Biochemist: The target is a transglycosylase SLT domain-containing protein: MANSNTNVFAIKTLQSLLRELSLYKGRIDGLFGQGCRDAFILMLKTHTPSFNKTLYQGSYDASQVFTLVQTGLAAVGLYTKRIDGLWGQGTLDGFNELVEFYRKAKGLPSYWFAWSGNPNVPAAGVEKYQAWLAHWGKPADNVSYILSCNALETGRTFNPAARNPKSGAVGLIQFMPKTTAPDLGTTADALAKMTFVEQQDYVFKYFEKYGYIKKCKTLEDYYLSIFMPKLVGKSPDEVVASRGSLTYSQNVGFDIGNKGYYTVGDIASAINQFYWDGMDPKNRKVI

The starting design is a 64-residue minibinder: MRRKTANEYFDEFYDRYKDELAELGFPESMKDDLRAWFIEQHDWLYDYYGDNFELLLDYLRFGR

Co-folded model of the target and the binder:
């Protein structure tokens, strides 16, 4: 199996987490070698003392990095989806839960949500997302999802005044000046003058007015609700745009492989990269 | 070091990345529009990205 750039970033994030825990002493190189595997097994054993290390080590294809991670997480009840070697939301969620369990077991402080360590993300803003999502009955970790959407939309700056040069879209979810902003009773210029916390009121209005918040379950659901809501629930294989269309030329960046088209899966891959970046210890506040 | 003007900052970025920008949907015909955007947005672009032009390029990659 050949790793994509997305897979390499995921492996480097795993390595950063393991090094922060003093479980891995090697390079952050994207190669999940024996040192990484030993650290992972130690965490599995710490989580589930009955974990059968010998059986596990005999049960995975060492050439398939993500299948070994998924197999280990499944063995301790932290991964319930198909063992397919594809690093998606379920794999990252399971791994992060294992890391948090291990930190708690060792008396180490917990990491706050993804991107909470970015200097432009105010603690009050994180707390405001917590309250909003709790009101809608969403799992607490969805704070990391919406912050990762804000990261993608603002180029990791979290600047509520971030303005797109093609569309003039502004801020935390790139409110569109001719459609979304007036629909919400404001203007792009007014939004650009708001603080992060003030602009969040309009992020909430967006998700509530159009009914999107009720449909959001996964990271992809949150981002697709912002980017192109009609795609929520579509197959990853669904072609969104091909070369020659306006939609393609406006968002050519989703065509990472320069295939001449991009799919729902390509969009999901893009937002997942921002989620993985945000889950890196360097981007998280410790609480 | 002296803070670069918006035009100096734009010229450095554009000269380095004009081919990549064209592939991302910013052809040379949009150069003046992109320059105007840099001028309007100079303070936050410069303060956040500084010399990290690859992150700035990544922002333009996923913009709407």

Where do they meet?

Structural biologist: Mainly along the target's stretch from L152 to S167, with a neighboring hydrophobic patch that includes F254, I256 and F274. The binder's second and third helices and its C-terminus supply most of the contacts. All structures and binding effects here are computed, not measured, and may be mistaken. Each design is compared with its parent, the best so far.

Biochemist: Is binding to the target enhanced by R64T?

Structural biologist: No, it is predicted to be essentially unaltered. The binder's terminal R64 forms a salt bridge with target E153 and hydrogen bonds to target S167, I173 and Q174. Threonine keeps only the contact with target F227, so that polar network seems less important than it looks. The parent stays.

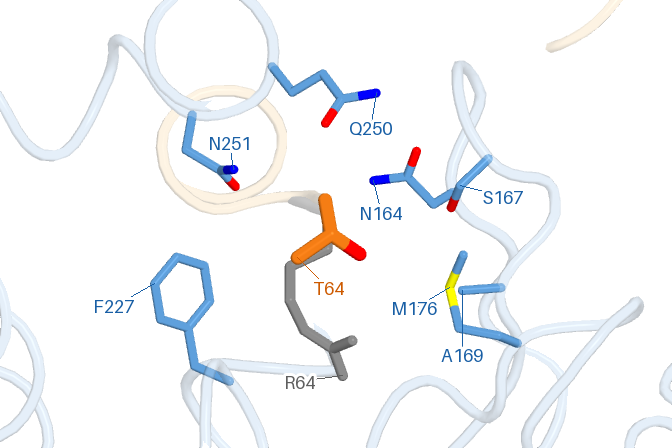
R64T near target S167 and F227, with the old side chain gray, the new one orange and target residues blue. Throughout, dashed lines are the polar contacts of just the one model drawn; the description keeps to bonds found in a majority of the models.

Biochemist: Would F62L help or hurt the interaction?

Structural biologist: Hurt, by the prediction. F62, on the binder's third helix, nestles among target L152, F254, I256, A270 and F274. With leucine, the binder cannot be placed reliably. Leucine is hydrophobic too, but probably too small to cover this patch as the ring does. We keep phenylalanine.

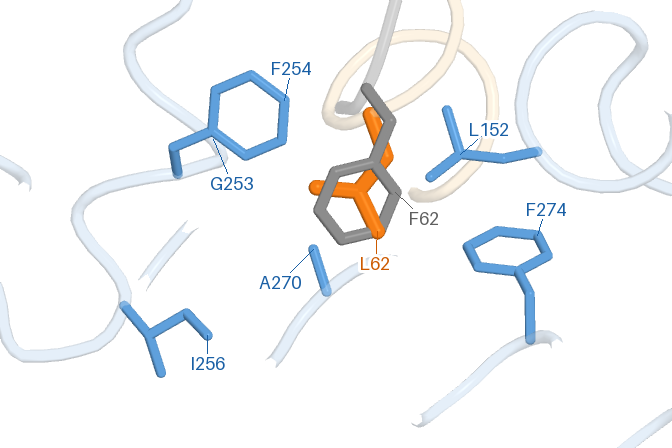
F62L beside target L152, F254, I256 and F274.

Biochemist: Hypothetically, would F26Y+W37I make the binder worse or better?

Structural biologist: Much worse in the model, with no dependable binding position. The binder's loop residue F26 lies against target P165 and K166, while W37, on its second helix, covers target R163 through P165 and hydrogen bonds to the R163 backbone. Isoleucine has neither the ring nor the donor, a plausible cause, but the edits can't be separated. Both are dropped.

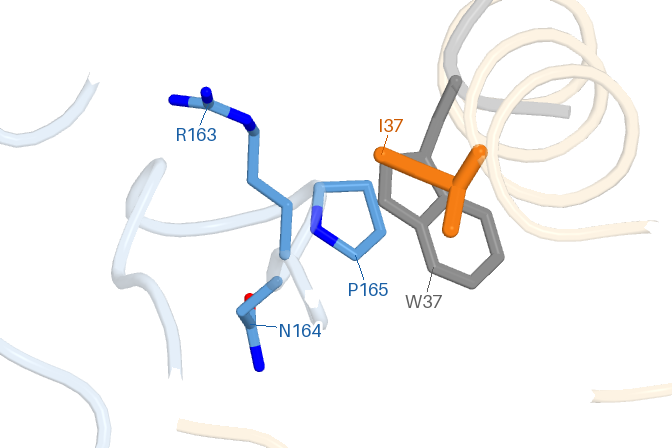
W37I beside target R163, N164 and P165.

Biochemist: Up, down or flat: how does D58Y affect binding?

Structural biologist: Sharply down, as computed. D58, on the binder's third helix, makes a salt bridge with target R156. Tyrosine removes the charge and adds bulk, and the predicted complex becomes uncertain. The arginine probably needs an acidic partner, so the edit is discarded.

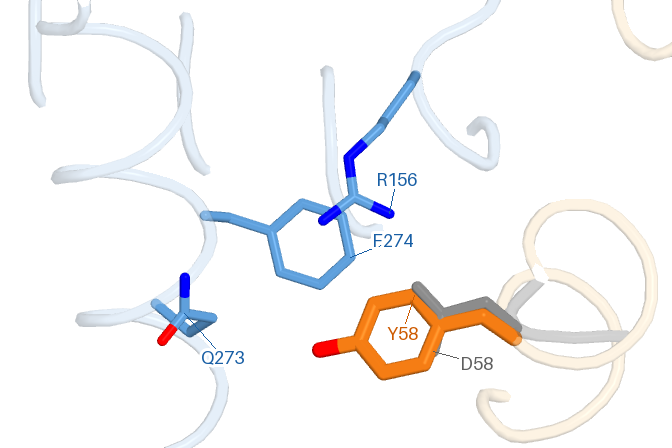
D58Y near target R156, Q273 and F274.

Biochemist: Does D58E enhance binding?

Structural biologist: Yes, it is predicted to be greatly enhanced. Glutamate keeps the salt bridge with target R156, adds a hydrogen bond to target Q273 and rests against target F274. Binder R61 also gains a hydrogen bond to the target's G253 backbone and a contact with I256. The extra methylene seems to provide reach without sacrificing charge. This becomes the parent.

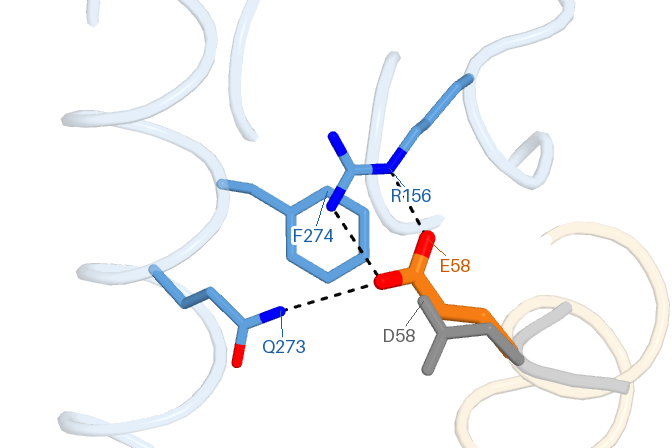
D58E with target R156, Q273 and F274.

Biochemist: Would E58A+Y59L help or hurt?

Structural biologist: Hurt badly, the prediction says, leaving no trustworthy arrangement. Alanine cannot pair with target R156. Next door, binder Y59 lies on target T154 and G155 and hydrogen bonds to target Q174 and the backbone of R163 and N164; leucine lacks both its ring and its hydroxyl. Either loss could be responsible, and the parent stands.

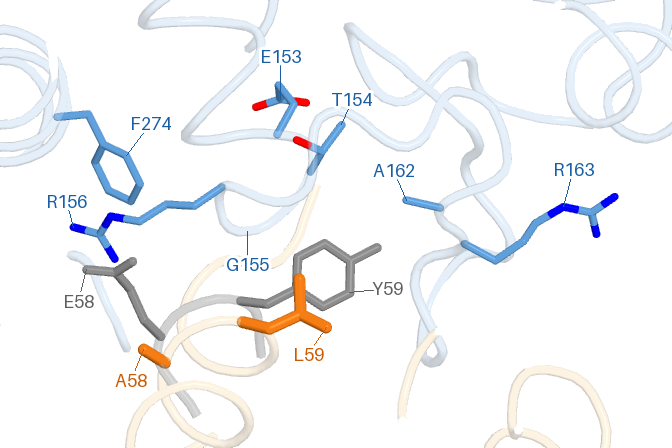
E58A+Y59L near target T154, G155, R156 and F274.

Biochemist: Would W44L+Y59Q make it worse or better?

Structural biologist: Far worse, as modelled. At 44, on the binder's second helix, leucine still meets target T157 but trades A162 for N159. Glutamine at 59 retains only target G155, losing the tyrosine's hydrogen bonds, and binder E58 lets go of target Q273. Removing two rings likely leaves this surface poorly covered, though neither edit is tested alone. Neither is kept.

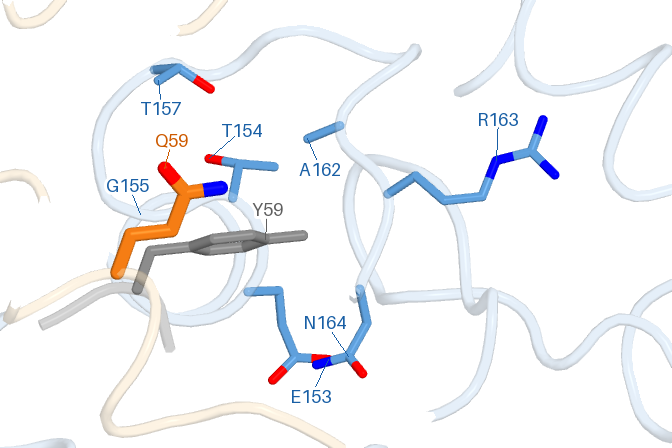
Y59Q near target T154, G155, R163 and N164.

Biochemist: Up, down or flat for F26I?

Structural biologist: Down, in the prediction. Isoleucine still touches target K166 but loses P165. The binder's G25 and M30 also lose their contacts with target K166, and its E58 loses the bond to target Q273. Aromatic rings sit well against proline, and this one may steady the surrounding loop. F26 stays.

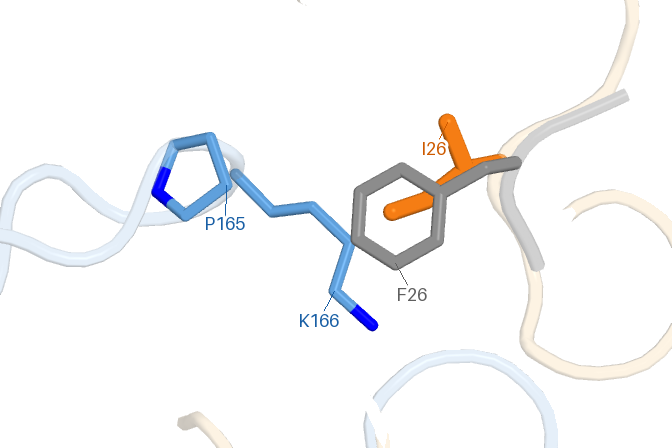
F26I beside target P165 and K166.

Biochemist: Is binding enhanced by Y48N?

Structural biologist: Yes, enhanced, according to the model. In the parent, Y48 on the binder's second helix leans against target N120, T157 and N159. Asparagine gives up N159, keeps T157 and hydrogen bonds to N120. A small amide apparently suits this polar spot better than a bulky ring. This is the new parent.

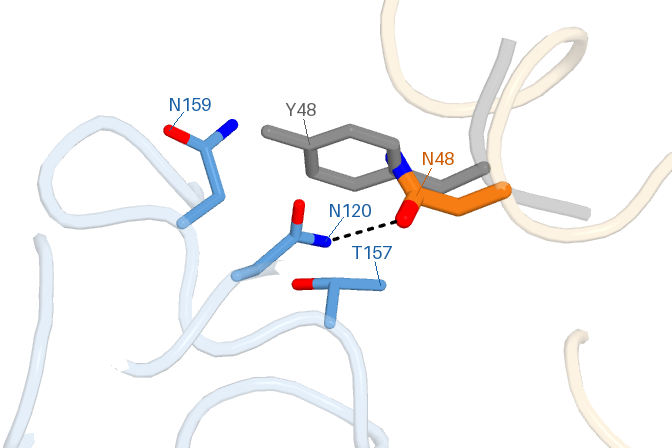
Y48N with target N120, T157 and N159.

Biochemist: Would Y49W+L60F help or hurt?

Structural biologist: It is predicted to hurt a great deal. Binder Y49 hydrogen bonds to the backbone of target G155; tryptophan touches G155 and T157 but makes no such bond. Phenylalanine at 60 meets target P165, as leucine does, while binder Y59 loses its bond to target Q174. Lost hydrogen bonds or crowding could explain it, and blame can't be assigned to one edit. The parent is unchanged.

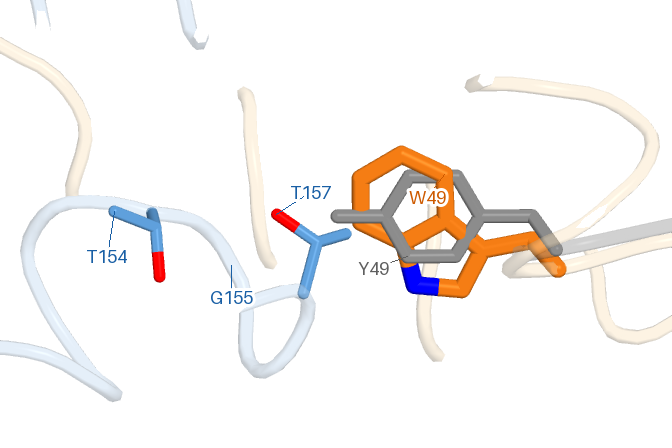
Y49W beside target T154, G155 and T157.

Biochemist: Hypothetically, is E58H+G63A worse or better?

Structural biologist: Much worse by the computation, which finds no convincing fit. Histidine cannot replace glutamate's negative charge opposite target R156. Binder G63 only grazes target N164, though alanine could restrict the backbone of that terminal loop. The lost salt bridge is my suspect, without proof. We keep neither edit.

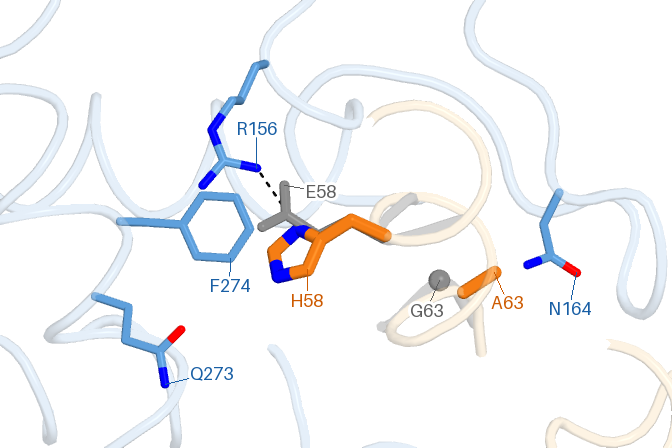
E58H+G63A near target R156, N164 and F274.

Biochemist: Up, down or flat with E58F alone?

Structural biologist: Steeply down, as predicted, and the binder's placement is again unreliable. Glutamate in this parent pairs with target R156 and touches F274. A ring might seem a natural neighbor for F274, but like the earlier tyrosine it removes the acid, which appears to matter more. E58 stays.

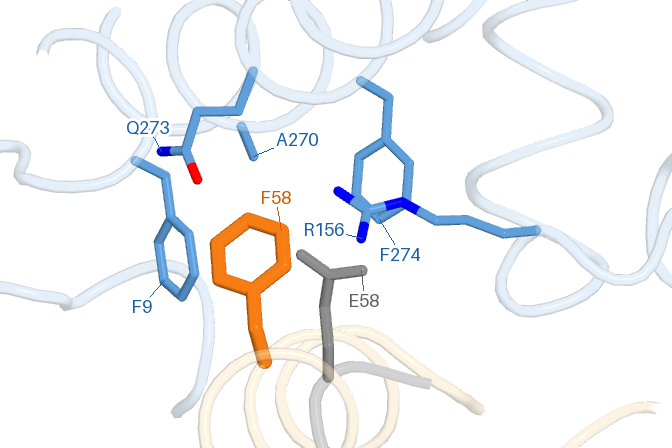
E58F near target R156, Q273 and F274.

Biochemist: Does Y49F+R64Y enhance binding?

Structural biologist: No, predicted binding is greatly diminished. Phenylalanine at 49 lacks the hydroxyl for the target's G155 backbone. Tyrosine at 64 loses the salt bridge to target E153, though it adds contacts with target N164 and M176. Elsewhere, binder Q41 reaches target R163 and binder W44 leaves target T157. Since threonine is tolerated at 64, I suspect the missing hydroxyl, but a bulky Y64 could also be responsible. Both are dropped.

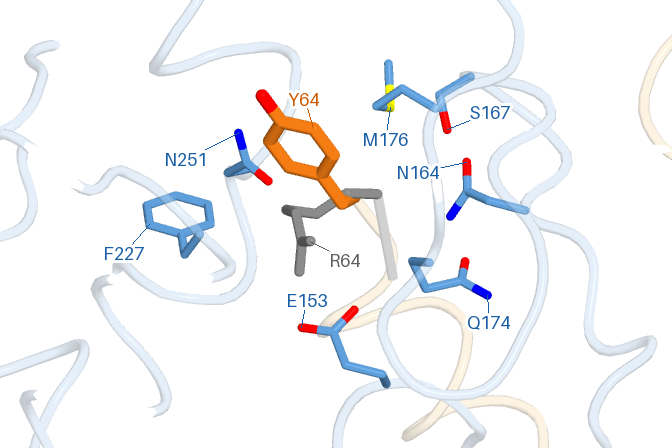
R64Y among target E153, N164, M176 and F227.

Biochemist: Would E23R+Y59F help or hurt?

Structural biologist: Help, the model says. Phenylalanine at 59 gives up the hydrogen bond to target Q174 but keeps T154 and G155, and also lies against A162, R163 and N164. This suggests the ring matters more than the hydroxyl. On the binder's first helix, E23 just brushes target V252; arginine also skims target D255 and N258, and its charge might suit D255. The credit can't be divided, and both edits enter the parent.

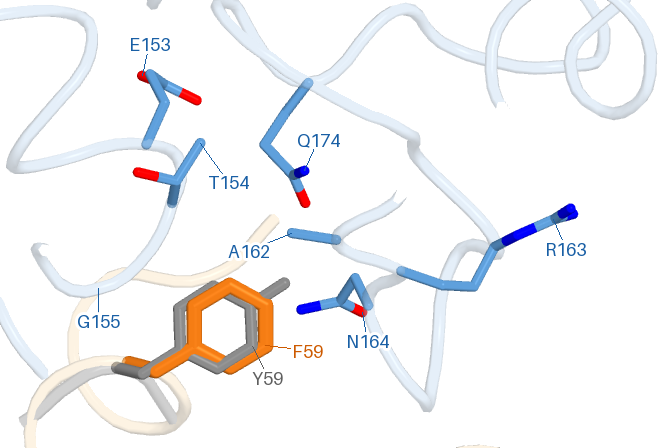
Y59F among target T154, G155, A162, R163 and N164.

Biochemist: Would L55F+L60D make the binder worse or better?

Structural biologist: Far worse in the prediction, with no well-defined complex. On the binder's third helix, L55 rests against target R156 and L60 against target P165. Aspartate puts a charge against a nonpolar proline ring, and phenylalanine may crowd the arginine. Either could do the damage, so both leucines remain.

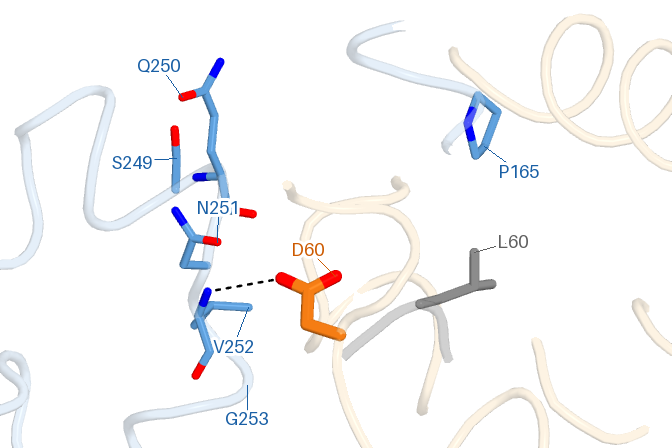
L60D near target P165, N251 and V252.

Biochemist: Up, down or flat for R61K?

Structural biologist: Flat, as computed. Lysine touches target G253 just as arginine does in this parent, although binder L24 loses contact with target V252. Either long, basic side chain seems adequate here. With no clear gain, R61 stays.

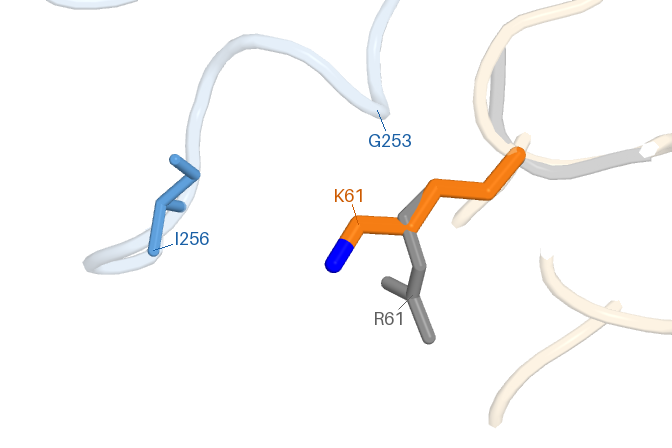
R61K beside target G253 and I256.

Biochemist: Which design comes out best overall?

Structural biologist: The one carrying E23R+Y48N+D58E+Y59F, predicted to bind far better than the start, with a confidently modelled interface: MRRKTANEYFDEFYDRYKDELARLGFPESMKDDLRAWFIEQHDWLYDNYGDNFELLLEFLRFGR

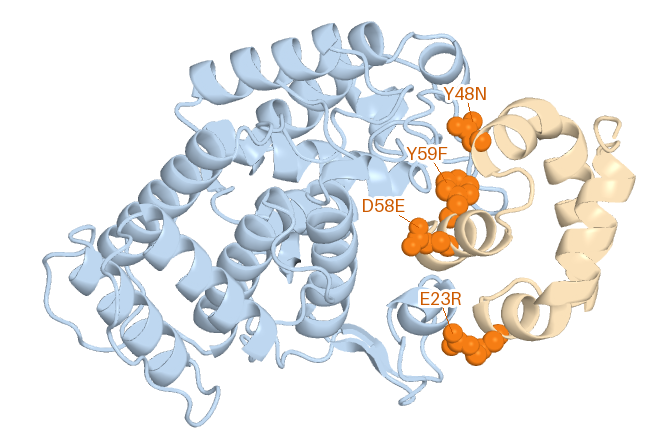
The final complex, with the target pale blue, the binder pale orange and side chains that differ from the start as orange spheres.

Biochemist: So what does this target want from a binder?

Structural biologist: The predictions favor an acid at binder position 58 facing target R156, with glutamate well ahead of aspartate. They favor phenylalanine at 62 for the patch around target F254 and F274, phenylalanine at 26 against target P165, and a small polar asparagine at 48 beside target N120.

The evidence from paired edits is less certain. It favors a ring at binder position 59, best as phenylalanine alongside R23, and keeping W37 and Y49, which bond to the target's backbone, along with W44, L55 and L60. Binder position 61 tolerates lysine and 64 tolerates threonine. The predictions argue against removing the acid at 58 or swapping the rings at 26 and 62 for aliphatic side chains and, more tentatively, against losing the hydroxyl at 49 or putting a charge at 60.